# Substitutions in a minibinder against a Sinomonas atrocyanea lipoprotein

The binder covered a surface of a Sinomonas atrocyanea lipoprotein made of helices and their adjoining loops, where hydrophobic side chains lay among polar and charged ones. All structures and binding outcomes described here were computational estimates, and none was measured.

Target sequence: MLVPALLTAAALGLSGCSAQLSTKDSCAQYQSIEKNVSTLGGTPSSSQVSGVASQMGTLAQKASDDVKKDIAAIAEGLEGYANGDQSALSTSKVSGAVSHLHTVCSAG

Starting binder, 94 residues: MSYEELMKKFKKYERAMEKNEDNVDEQVKAMKEFLSYLKEEAKKDEDSDEEDIELLEIIIKILNNDGSKEPVNKYKLPVFFLFLKFNYRAWKRN

The two are predicted to dock like this:
Amino acid sequence: MLVPALLTAAALGLSGCSAQLSTKDSCAQYQSIEKNVSTLGGTPSSSQVSGVASQMGTLAQKASDDVKKDIAAIAEGLEGYANGDQSALSTSKVSGAVSHLHTVCSAG
Amino acid sequence: MSYEELMKKFKKYERAMEKNEDNVDEQVKAMKEFLSYLKEEAKKDEDSDEEDIELLEIIIKILNNDGSKEPVNKYKLPVFFLFLKFNYRAWKRN
């Protein structure tokens, strides 16, 4: 019987930095989530959608202030949709967040 | 497909969906216009696969046959995921 490894924040090799990711690392992790979405079939299951929403929400918690609100807006849209708010992904808030995120992450 | 054009089309689509919450015919029109744009770009793009084009065609066909609120709401999520898929590909190329 294996006790599942406690994924505590003990992976704190944050070498004298804040707990917050840099903008560069935040952008890289966001792009990794987009890459994962790009590998899904055309009609993702509800569990796949919830997984993407969770990844976005987790990233938003640790992302830099430059992009945190954008990632949070996308996560909130996905969660709202998953919870029955059928308009949550069809908003200027979500499209503006994706657009602004790209602008920041492309500026290097 | 240029990222700038993709984002412009997506913003137009989302603005139309948001502004036409009580006008399902306009939402259907906006969704079909965006999906048709994605379909035409996918046909030009060697990175796109047949599954993407087939899905785009299926959704457009459903909306043509039943342009009511129920299919529009059902497909908002697949449209968003298709957008993210094309967005990632466009971003990677730039």
């Amino acid at each position: 019987m294996l006790v599942p490894a406690l994924l505590t924040a003990a992976a704190l090799g944050l070498s004298g930095c804040s707990a917050q990711l840099s903008t560069k690392d935040s952008c890289a992790q966001y792009q990794s989530i987009e890459k994962n979405v790009s590998t899904l079939g055309g009609t993702p299951s509800s569990s796949q959608v919830s997984g993407v929403a969770s990844q976005m929400g987790t990233l938003a918690q640790k992302a830099s202030d430059d992009v945190k609100k954008d990632i949070a807006a996308i996560a909130e849209g996905l969660e709202g949709y998953a919870n029955g708010d059928q308009s949550a992904l069809s908003t200027s808030k979500v499209s503006g967040a994706v657009s602004h995120l790209h602008t920041v992450c492309s500026a290097g | 497909m240029s990222y700038e054009e993709l984002m412009k089309k997506f913003k137009k689509y989302e603005r139309a969906m948001e502004k036409n919450e009580d006008n399902v015919d306009e939402q259907v029109k906006a969704m079909k216009e965006f999906l048709s744009y994605l379909k035409e770009e996918a046909k030009k793009d060697e990175d796109s696969d047949e599954e993407d084009i087939e899905l785009l065609e299926i959704i457009i066909k459903i909306l043509n046959n039943d342009g009511s609120k129920e299919p529009v709401n059902k497909y908002k999520l697949p449209v968003f995921f298709l957008f993210l898929k094309f967005n990632y590909r466009a971003w990677k190329r730039n």

Binder helix 4 ran across target Val37, Val49, Leu89 and Val94, reaching Gln86 at one end and Glu34 and His102 at the other. Binder helix 1 followed the target from Ser90 to His102. Each step was made on, and compared with, the parent sequence, meaning the best design up to that point.

## Step 1: p.Tyr13Pro

Binder Tyr13, in helix 1, only grazed target Ser90. The variant complex was predicted to hold together far less tightly than that of the parent sequence. Proline made no steady contact, and binder Lys11 lost its hydrogen bond to target Ser99. Lacking a backbone amide hydrogen, proline probably disturbed the helix.

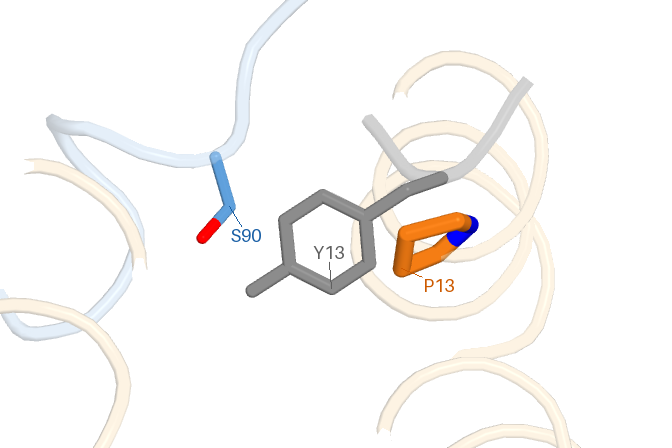
Binder p.Tyr13Pro near target Ser90, with the old side chain gray, the new one orange and the target blue. These views use one predicted model apiece and draw its polar contacts as dashes; the description keeps to bonds found in a majority of the models.

## Step 2: p.Asn73Thr

In helix 4, binder Asn73 lay against target Gln86 and hydrogen-bonded to it, while its backbone bonded to target Tyr81. The substitution severely compromised predicted affinity. Threonine kept the packing and backbone bond but not the bond to Gln86, and binder Glu18 lost some contacts. Branching close to the backbone may have suited this site poorly.

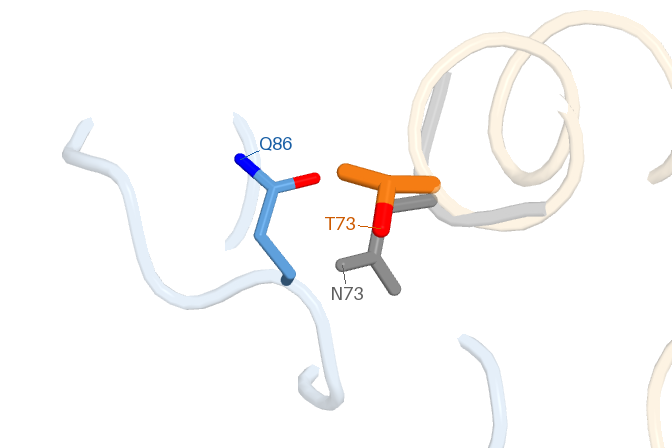
Binder p.Asn73Thr beside target Gln86.

## Step 3: p.Leu77Val

Binder Leu77, in helix 4, rested against target Val49, Tyr81 and Leu89. Modelling indicated that valine left the interface about as strong, and the parent sequence was retained. Valine reached the same residues, suggesting that a smaller hydrophobic side chain sufficed. The hydrogen bond from binder Asn73 to target Gln86 disappeared here too, so its loss alone was unlikely to explain step 2.

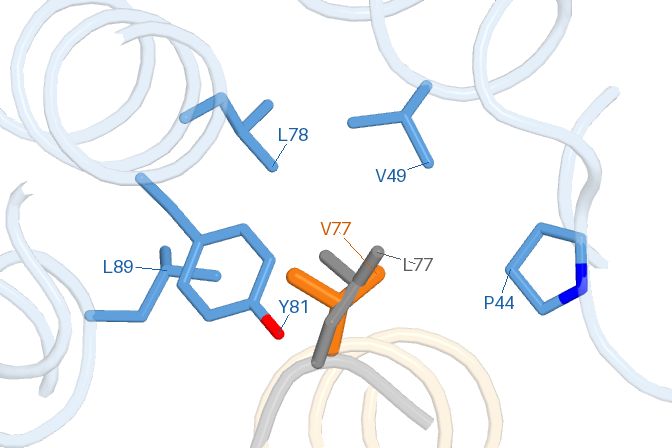
Binder p.Leu77Val among target Pro44, Val49, Leu78, Tyr81 and Leu89.

## Step 4: p.Met17Glu/p.Lys76Leu/p.Pro78Leu

Binder Met17, in helix 1, contacted target Ser90. In helix 4, Lys76 hydrogen-bonded to the backbone of target Gln86, and Pro78 had no steady partner. Binding was expected to be much weaker than for the parent sequence. Glu17 scarcely reached Ser90, while the leucines at 76 and 78 met target Gln86 and Thr43, respectively. The new packing apparently failed to offset the losses, although no single substitution could be blamed.

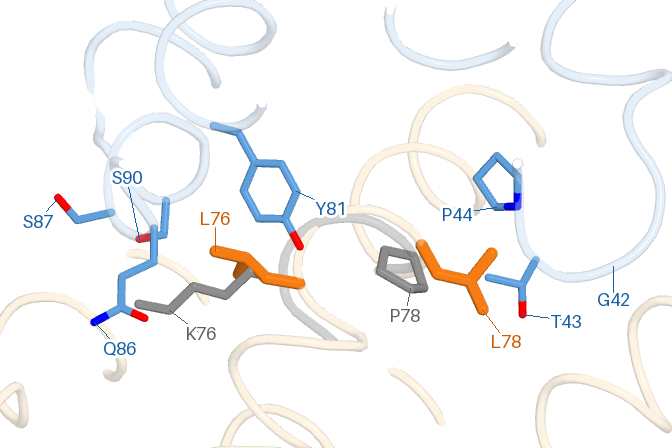
Binder p.Lys76Leu/p.Pro78Leu with target Thr43, Gln86 and surrounding residues.

## Step 5: p.Asn73Phe

Binder Asn73, the helix 4 partner of target Tyr81 and Gln86, received an aromatic ring. The computed outcome was a binder likely looser than the parent sequence. Phenylalanine preserved the backbone bond and packing, but its side chain could not hydrogen-bond to Gln86. Together with threonine, it suggested a preference for asparagine's compact, polar shape.

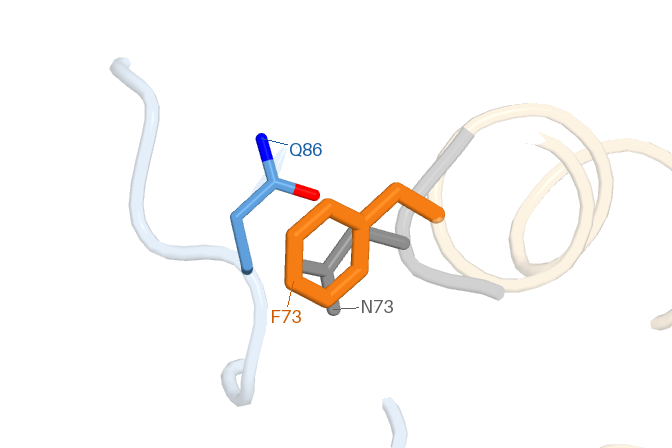
Binder p.Asn73Phe next to target Gln86.

## Step 6: p.Leu77Trp/p.Phe81Ser/p.Tyr88Glu

Along binder helix 4, Leu77 touched target Val49, Tyr81 and Leu89; Phe81 sat among target Val37, Leu40, Pro44, Val49 and Val52; and Tyr88 covered target Glu34 and Lys35. With these substitutions built in, the target was predicted to find the binder a looser partner. Tryptophan spread onto target Val37, Leu40 and Pro44 and bonded to the Gly41 backbone, but serine made only glancing contacts, and Glu88 approached the like-charged Glu34. Losing the Phe81 ring was a plausible cost, though it was not isolated.

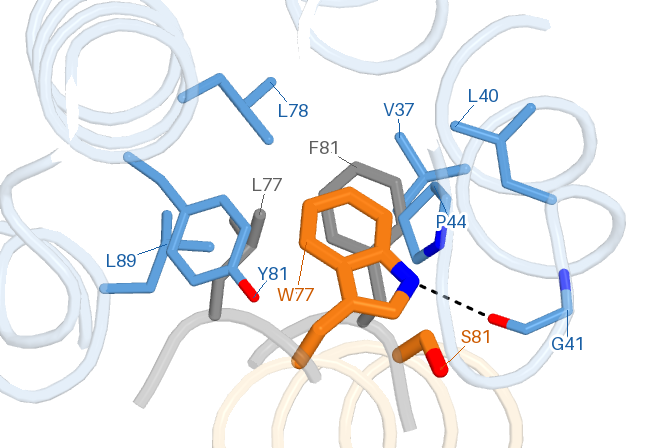
Binder p.Leu77Trp/p.Phe81Ser with target residues including Val37, Leu40, Gly41 and Pro44.

## Step 7: p.Tyr3Asn/p.Tyr88Arg/p.Trp91Phe

Binder Tyr3, in helix 1, leaned on target His102. In helix 4, Tyr88 met target Glu34 and Lys35, and Trp91 spanned target Tyr30, Gln31, Glu34, His102 and Cys105. The modelled complex was far less tight than with the parent sequence. Asn3 added a hydrogen bond to His102, Arg88 hardly engaged, and Phe91 gained target Ser106 but lost Tyr30 and Glu34. Reduced aromatic coverage may have caused the combined loss.

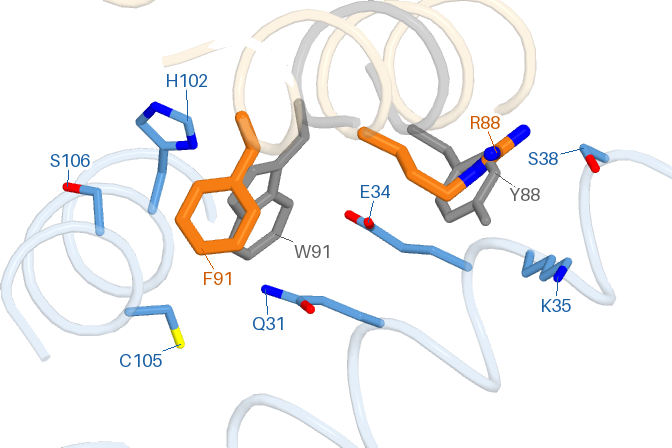
Binder p.Tyr88Arg/p.Trp91Phe near target Gln31, Glu34, Lys35, His102 and Cys105.

## Step 8: p.Phe10His/p.Glu18Ser/p.Lys85Tyr

In binder helix 1, Phe10 contacted target Ser95, while Glu18 touched target Thr91 and hydrogen-bonded to Ser92. Binder Lys85, in helix 4, met target Ser38. The substitutions sharply reduced predicted affinity. Tyr85 kept its contact, but His10 and Ser18 only brushed the target. Serine was probably too short to replace glutamate's bonds, although its share of the loss was unresolved.

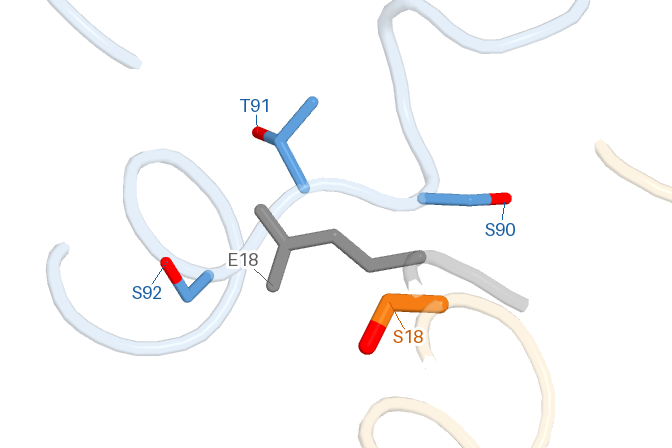
Binder p.Glu18Ser beside target Ser90, Thr91 and Ser92.

## Step 9: p.Asn87His

Binder Asn87, in helix 4, hydrogen-bonded to target Glu34. According to the model, histidine greatly strengthened the interface, and this variant became the parent sequence. His87 kept the bond and also packed against target Glu34 and Val98. Its ring probably suited this boundary between charged and hydrophobic surface by offering both a hydrogen-bond donor and a flat face.

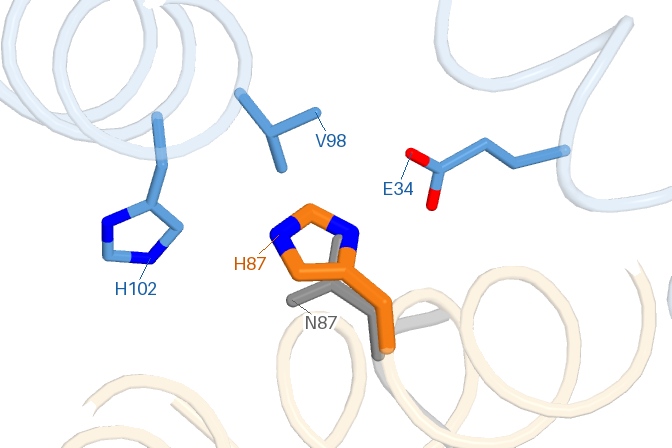
Binder p.Asn87His with target Glu34, Val98 and His102.

## Step 10: p.Tyr3Phe

Binder Tyr3, lying against target His102 from helix 1, lost its hydroxyl group. Expected binding was weaker than for the parent sequence. Phenylalanine still touched His102, and binder His87 gained contacts with that residue, while binder Tyr88 lost one with target Ser38. The hydroxyl seemed to matter, but the contacts did not show why.

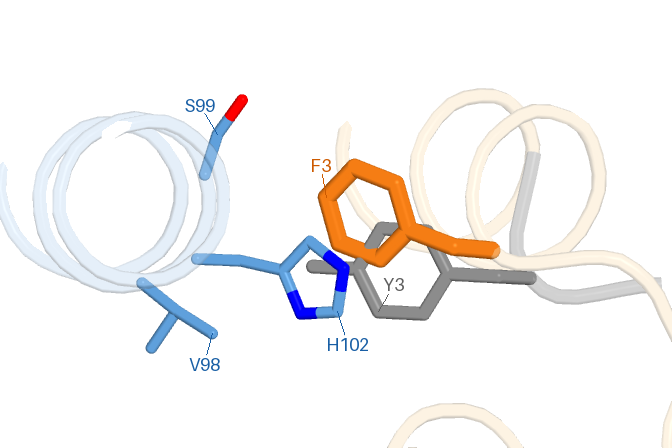
Binder p.Tyr3Phe near target Val98, Ser99 and His102.

## Step 11: p.Trp91Met

In helix 4, binder Trp91 now bridged target Tyr30, Gln31, His102 and Cys105. The calculation pointed to a looser binder than the parent sequence. Methionine retained only Gln31 and His102. A narrow, flexible chain probably could not cover the surface spanned by tryptophan's fused rings.

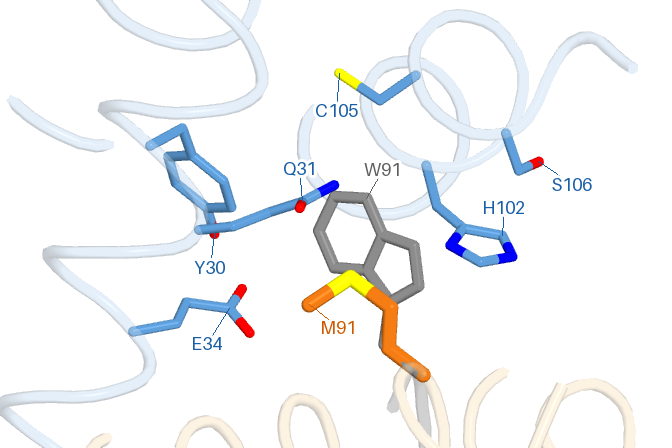
Binder p.Trp91Met among target Tyr30, Gln31, His102 and Cys105.

## Step 12: p.Tyr13Phe/p.Glu14Val/p.Tyr88Glu

In binder helix 1, Tyr13 skimmed target Ser90, while Glu14 touched target Ser90, Thr91 and Ser95 and hydrogen-bonded to the last. Binder Tyr88, in helix 4, contacted target Glu34, Lys35 and Ser38. Once these substitutions were introduced, the binder was predicted to be a tighter partner, and all three joined His87 in the parent sequence.

Phe13 remained marginal. Val14 gave up the hydrogen bonds but extended its packing to target Ser92, and Glu88 kept a backbone bond to Glu34 and packing with Glu34 and Lys35. Compact valine may have fitted these small target side chains well, but no substitution could be credited separately.

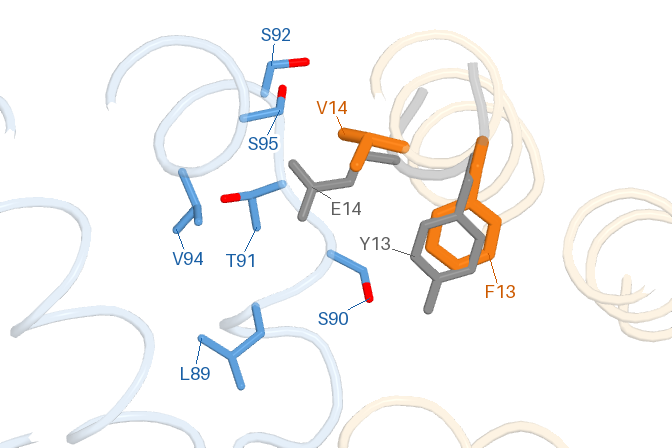
Binder p.Tyr13Phe/p.Glu14Val alongside target Ser90, Thr91, Ser92 and Ser95.

## Step 13: p.Tyr3Phe

In the new parent sequence, Tyr3 of helix 1 still rested on target His102. The complex with phenylalanine was computed to be much less tight. Phe3 touched target Ser99 as well as His102, but binder Lys11 and Leu84 lost packing with target Ser95 and Glu34, respectively. Removing the hydroxyl may have subtly shifted how the binder sat.

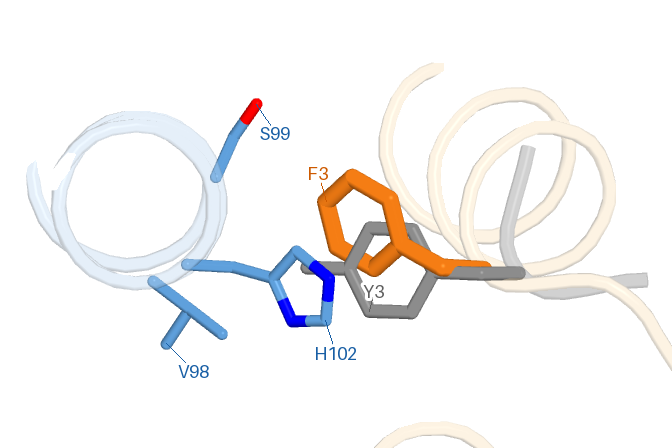
Binder p.Tyr3Phe beside target Val98, Ser99 and His102.

## Step 14: p.Trp91Met

Binder Trp91, in helix 4, had kept its contacts with target Tyr30, Gln31, His102 and Cys105. Methionine heavily compromised modelled affinity. Tyr30 and Cys105 were again released, and binder Lys92 came near the like-charged target Lys35. Lost ring coverage remained the likeliest cause, possibly aggravated by repulsion.

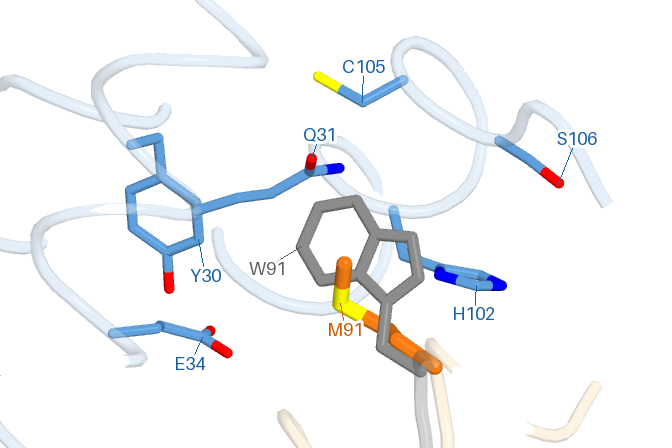
Binder p.Trp91Met with target Tyr30, Gln31, His102 and Cys105.

## Step 15: p.Tyr3Phe/p.Leu55Thr/p.Pro78Val

Binder Tyr3, in helix 1, contacted target His102. Leu55, in binder helix 3, lay on target loop residues Gly42 and Thr43, which Pro78 of helix 4 only grazed. The model indicated a weakened interface. Phe3 kept His102 and Val78 met Thr43, but Thr55 largely withdrew from the loop. The loss was milder than with p.Tyr3Phe alone, so the other two substitutions together may have partly compensated.

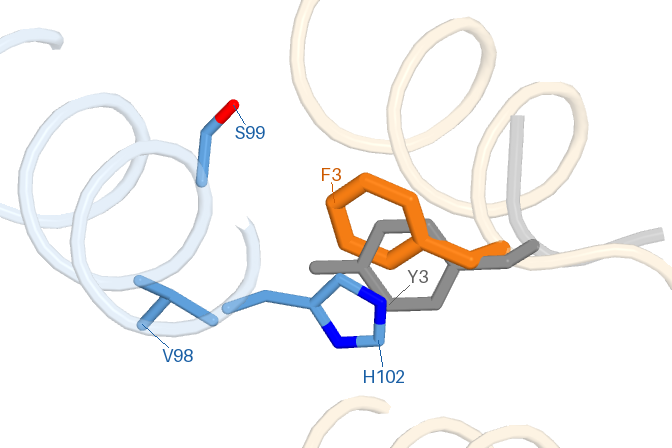
Binder p.Tyr3Phe with target Val98, Ser99 and His102.

## Step 16: p.Phe83Leu

Binder Phe83, in helix 4, pressed against target Val98. For the leucine variant, binding was expected to be far weaker than for the parent sequence. Leu83 made no steady target contact. Hydrophobicity alone seemed insufficient here, and the ring's reach was probably needed.

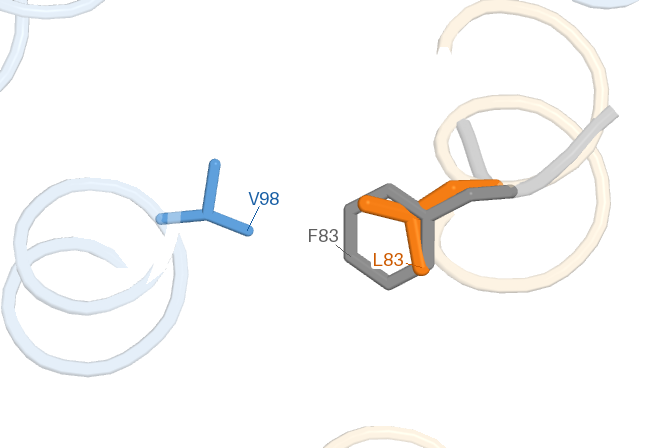
Binder p.Phe83Leu near target Val98.

## Step 17: p.Ile58Met

Binder Ile58, in helix 3, had no lasting contact with the target. The predicted result was a binder likely on par with the parent sequence, which was kept. Methionine also stayed off the interface, consistent with a tolerated exchange between similarly sized hydrophobic residues.

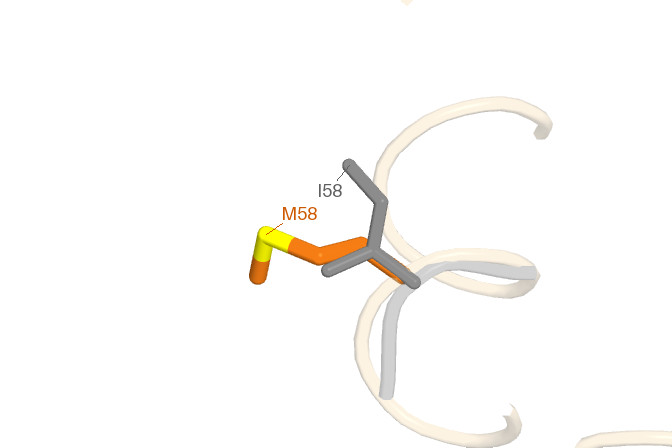
Binder p.Ile58Met, with no target residue near enough to be drawn.

## Step 18: p.Leu82Gly

Binder Leu82, in helix 4, lightly brushed target Gly42. With glycine in its place, the binder was modelled as a looser partner. Gly82 had no steady contact, and neighbouring binder Phe81 lost its packing with target Val49. Glycine's flexibility may have destabilized the main binding helix.

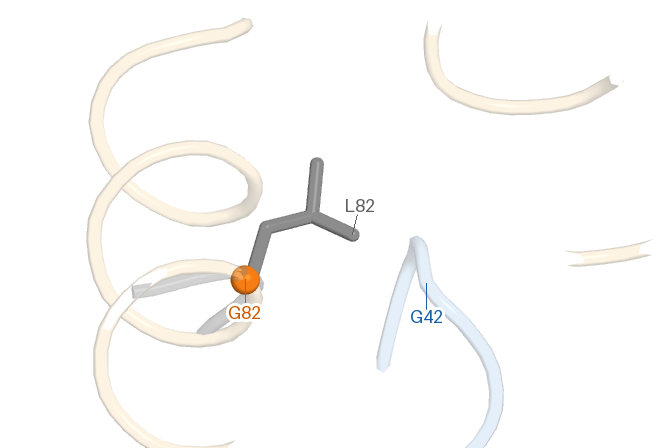
Binder p.Leu82Gly near target Gly42.

## Step 19: p.Ala30Gly/p.Leu55Thr/p.Trp91Met

Binder Ala30, in helix 2, had no steady target contact. Leu55, in helix 3, touched target Gly42 and Thr43, and Trp91, in helix 4, spanned target Tyr30, Gln31, His102 and Cys105. The complex was predicted to be far less tight than with the parent sequence. Gly30 stayed off the interface, Thr55 scarcely reached Gly42, and Met91 held only Gln31 and His102. Given step 14, losing tryptophan could have sufficed to explain the result.

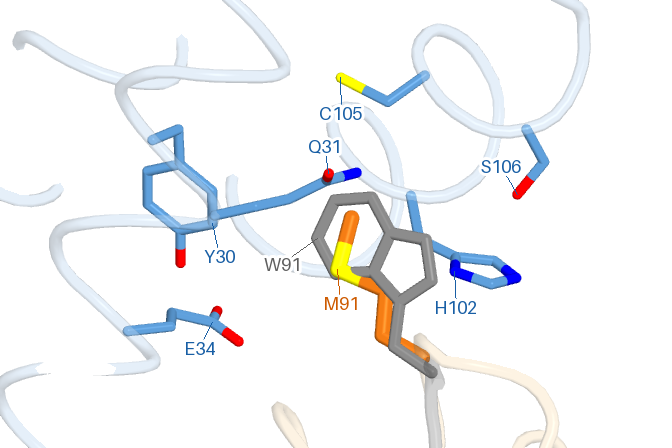
Binder p.Trp91Met near target Tyr30, Gln31, His102 and Cys105.

## The final design and the target's preferences

The best design overall carried p.Tyr13Phe/p.Glu14Val/p.Asn87His/p.Tyr88Glu, from steps 9 and 12. It was predicted to bind far more tightly than the starting binder, and its interface was modelled with confidence.

Final sequence: MSYEELMKKFKKFVRAMEKNEDNVDEQVKAMKEFLSYLKEEAKKDEDSDEEDIELLEIIIKILNNDGSKEPVNKYKLPVFFLFLKFHERAWKRN

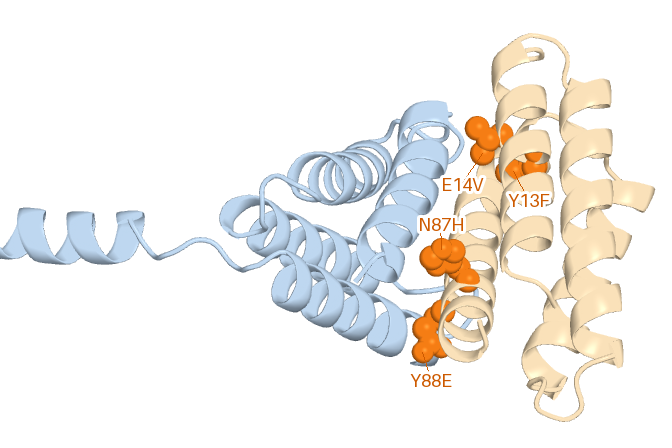
The whole final complex, with the target pale blue, the binder pale orange and side chains differing from the start as orange spheres.

The predictions favored a hydrophobic face on binder helix 4, with Leu77, Phe80, Phe81 and Leu84 covering the patch around target Val37, Val49 and Leu89, and valine tolerated at 77. They also favored rings at three further binder positions: Phe83 to reach target Val98, Trp91 to span target Tyr30 and Cys105, and His87 to combine packing with a hydrogen bond to target Glu34. Asparagine was preferred at binder position 73, beside target Gln86.

On binder helix 1, the predictions favored Tyr3 against target His102. Val14 and Glu18 engaged the target's serine-rich stretch, although those positions were tested only in combinations, as were Phe13 and Glu88. The predictions argued against shrinking the aromatics at binder positions 83 and 91, removing the Tyr3 hydroxyl, and placing proline or glycine within the binding helices, even at positions such as 13 and 82 that hardly met the target.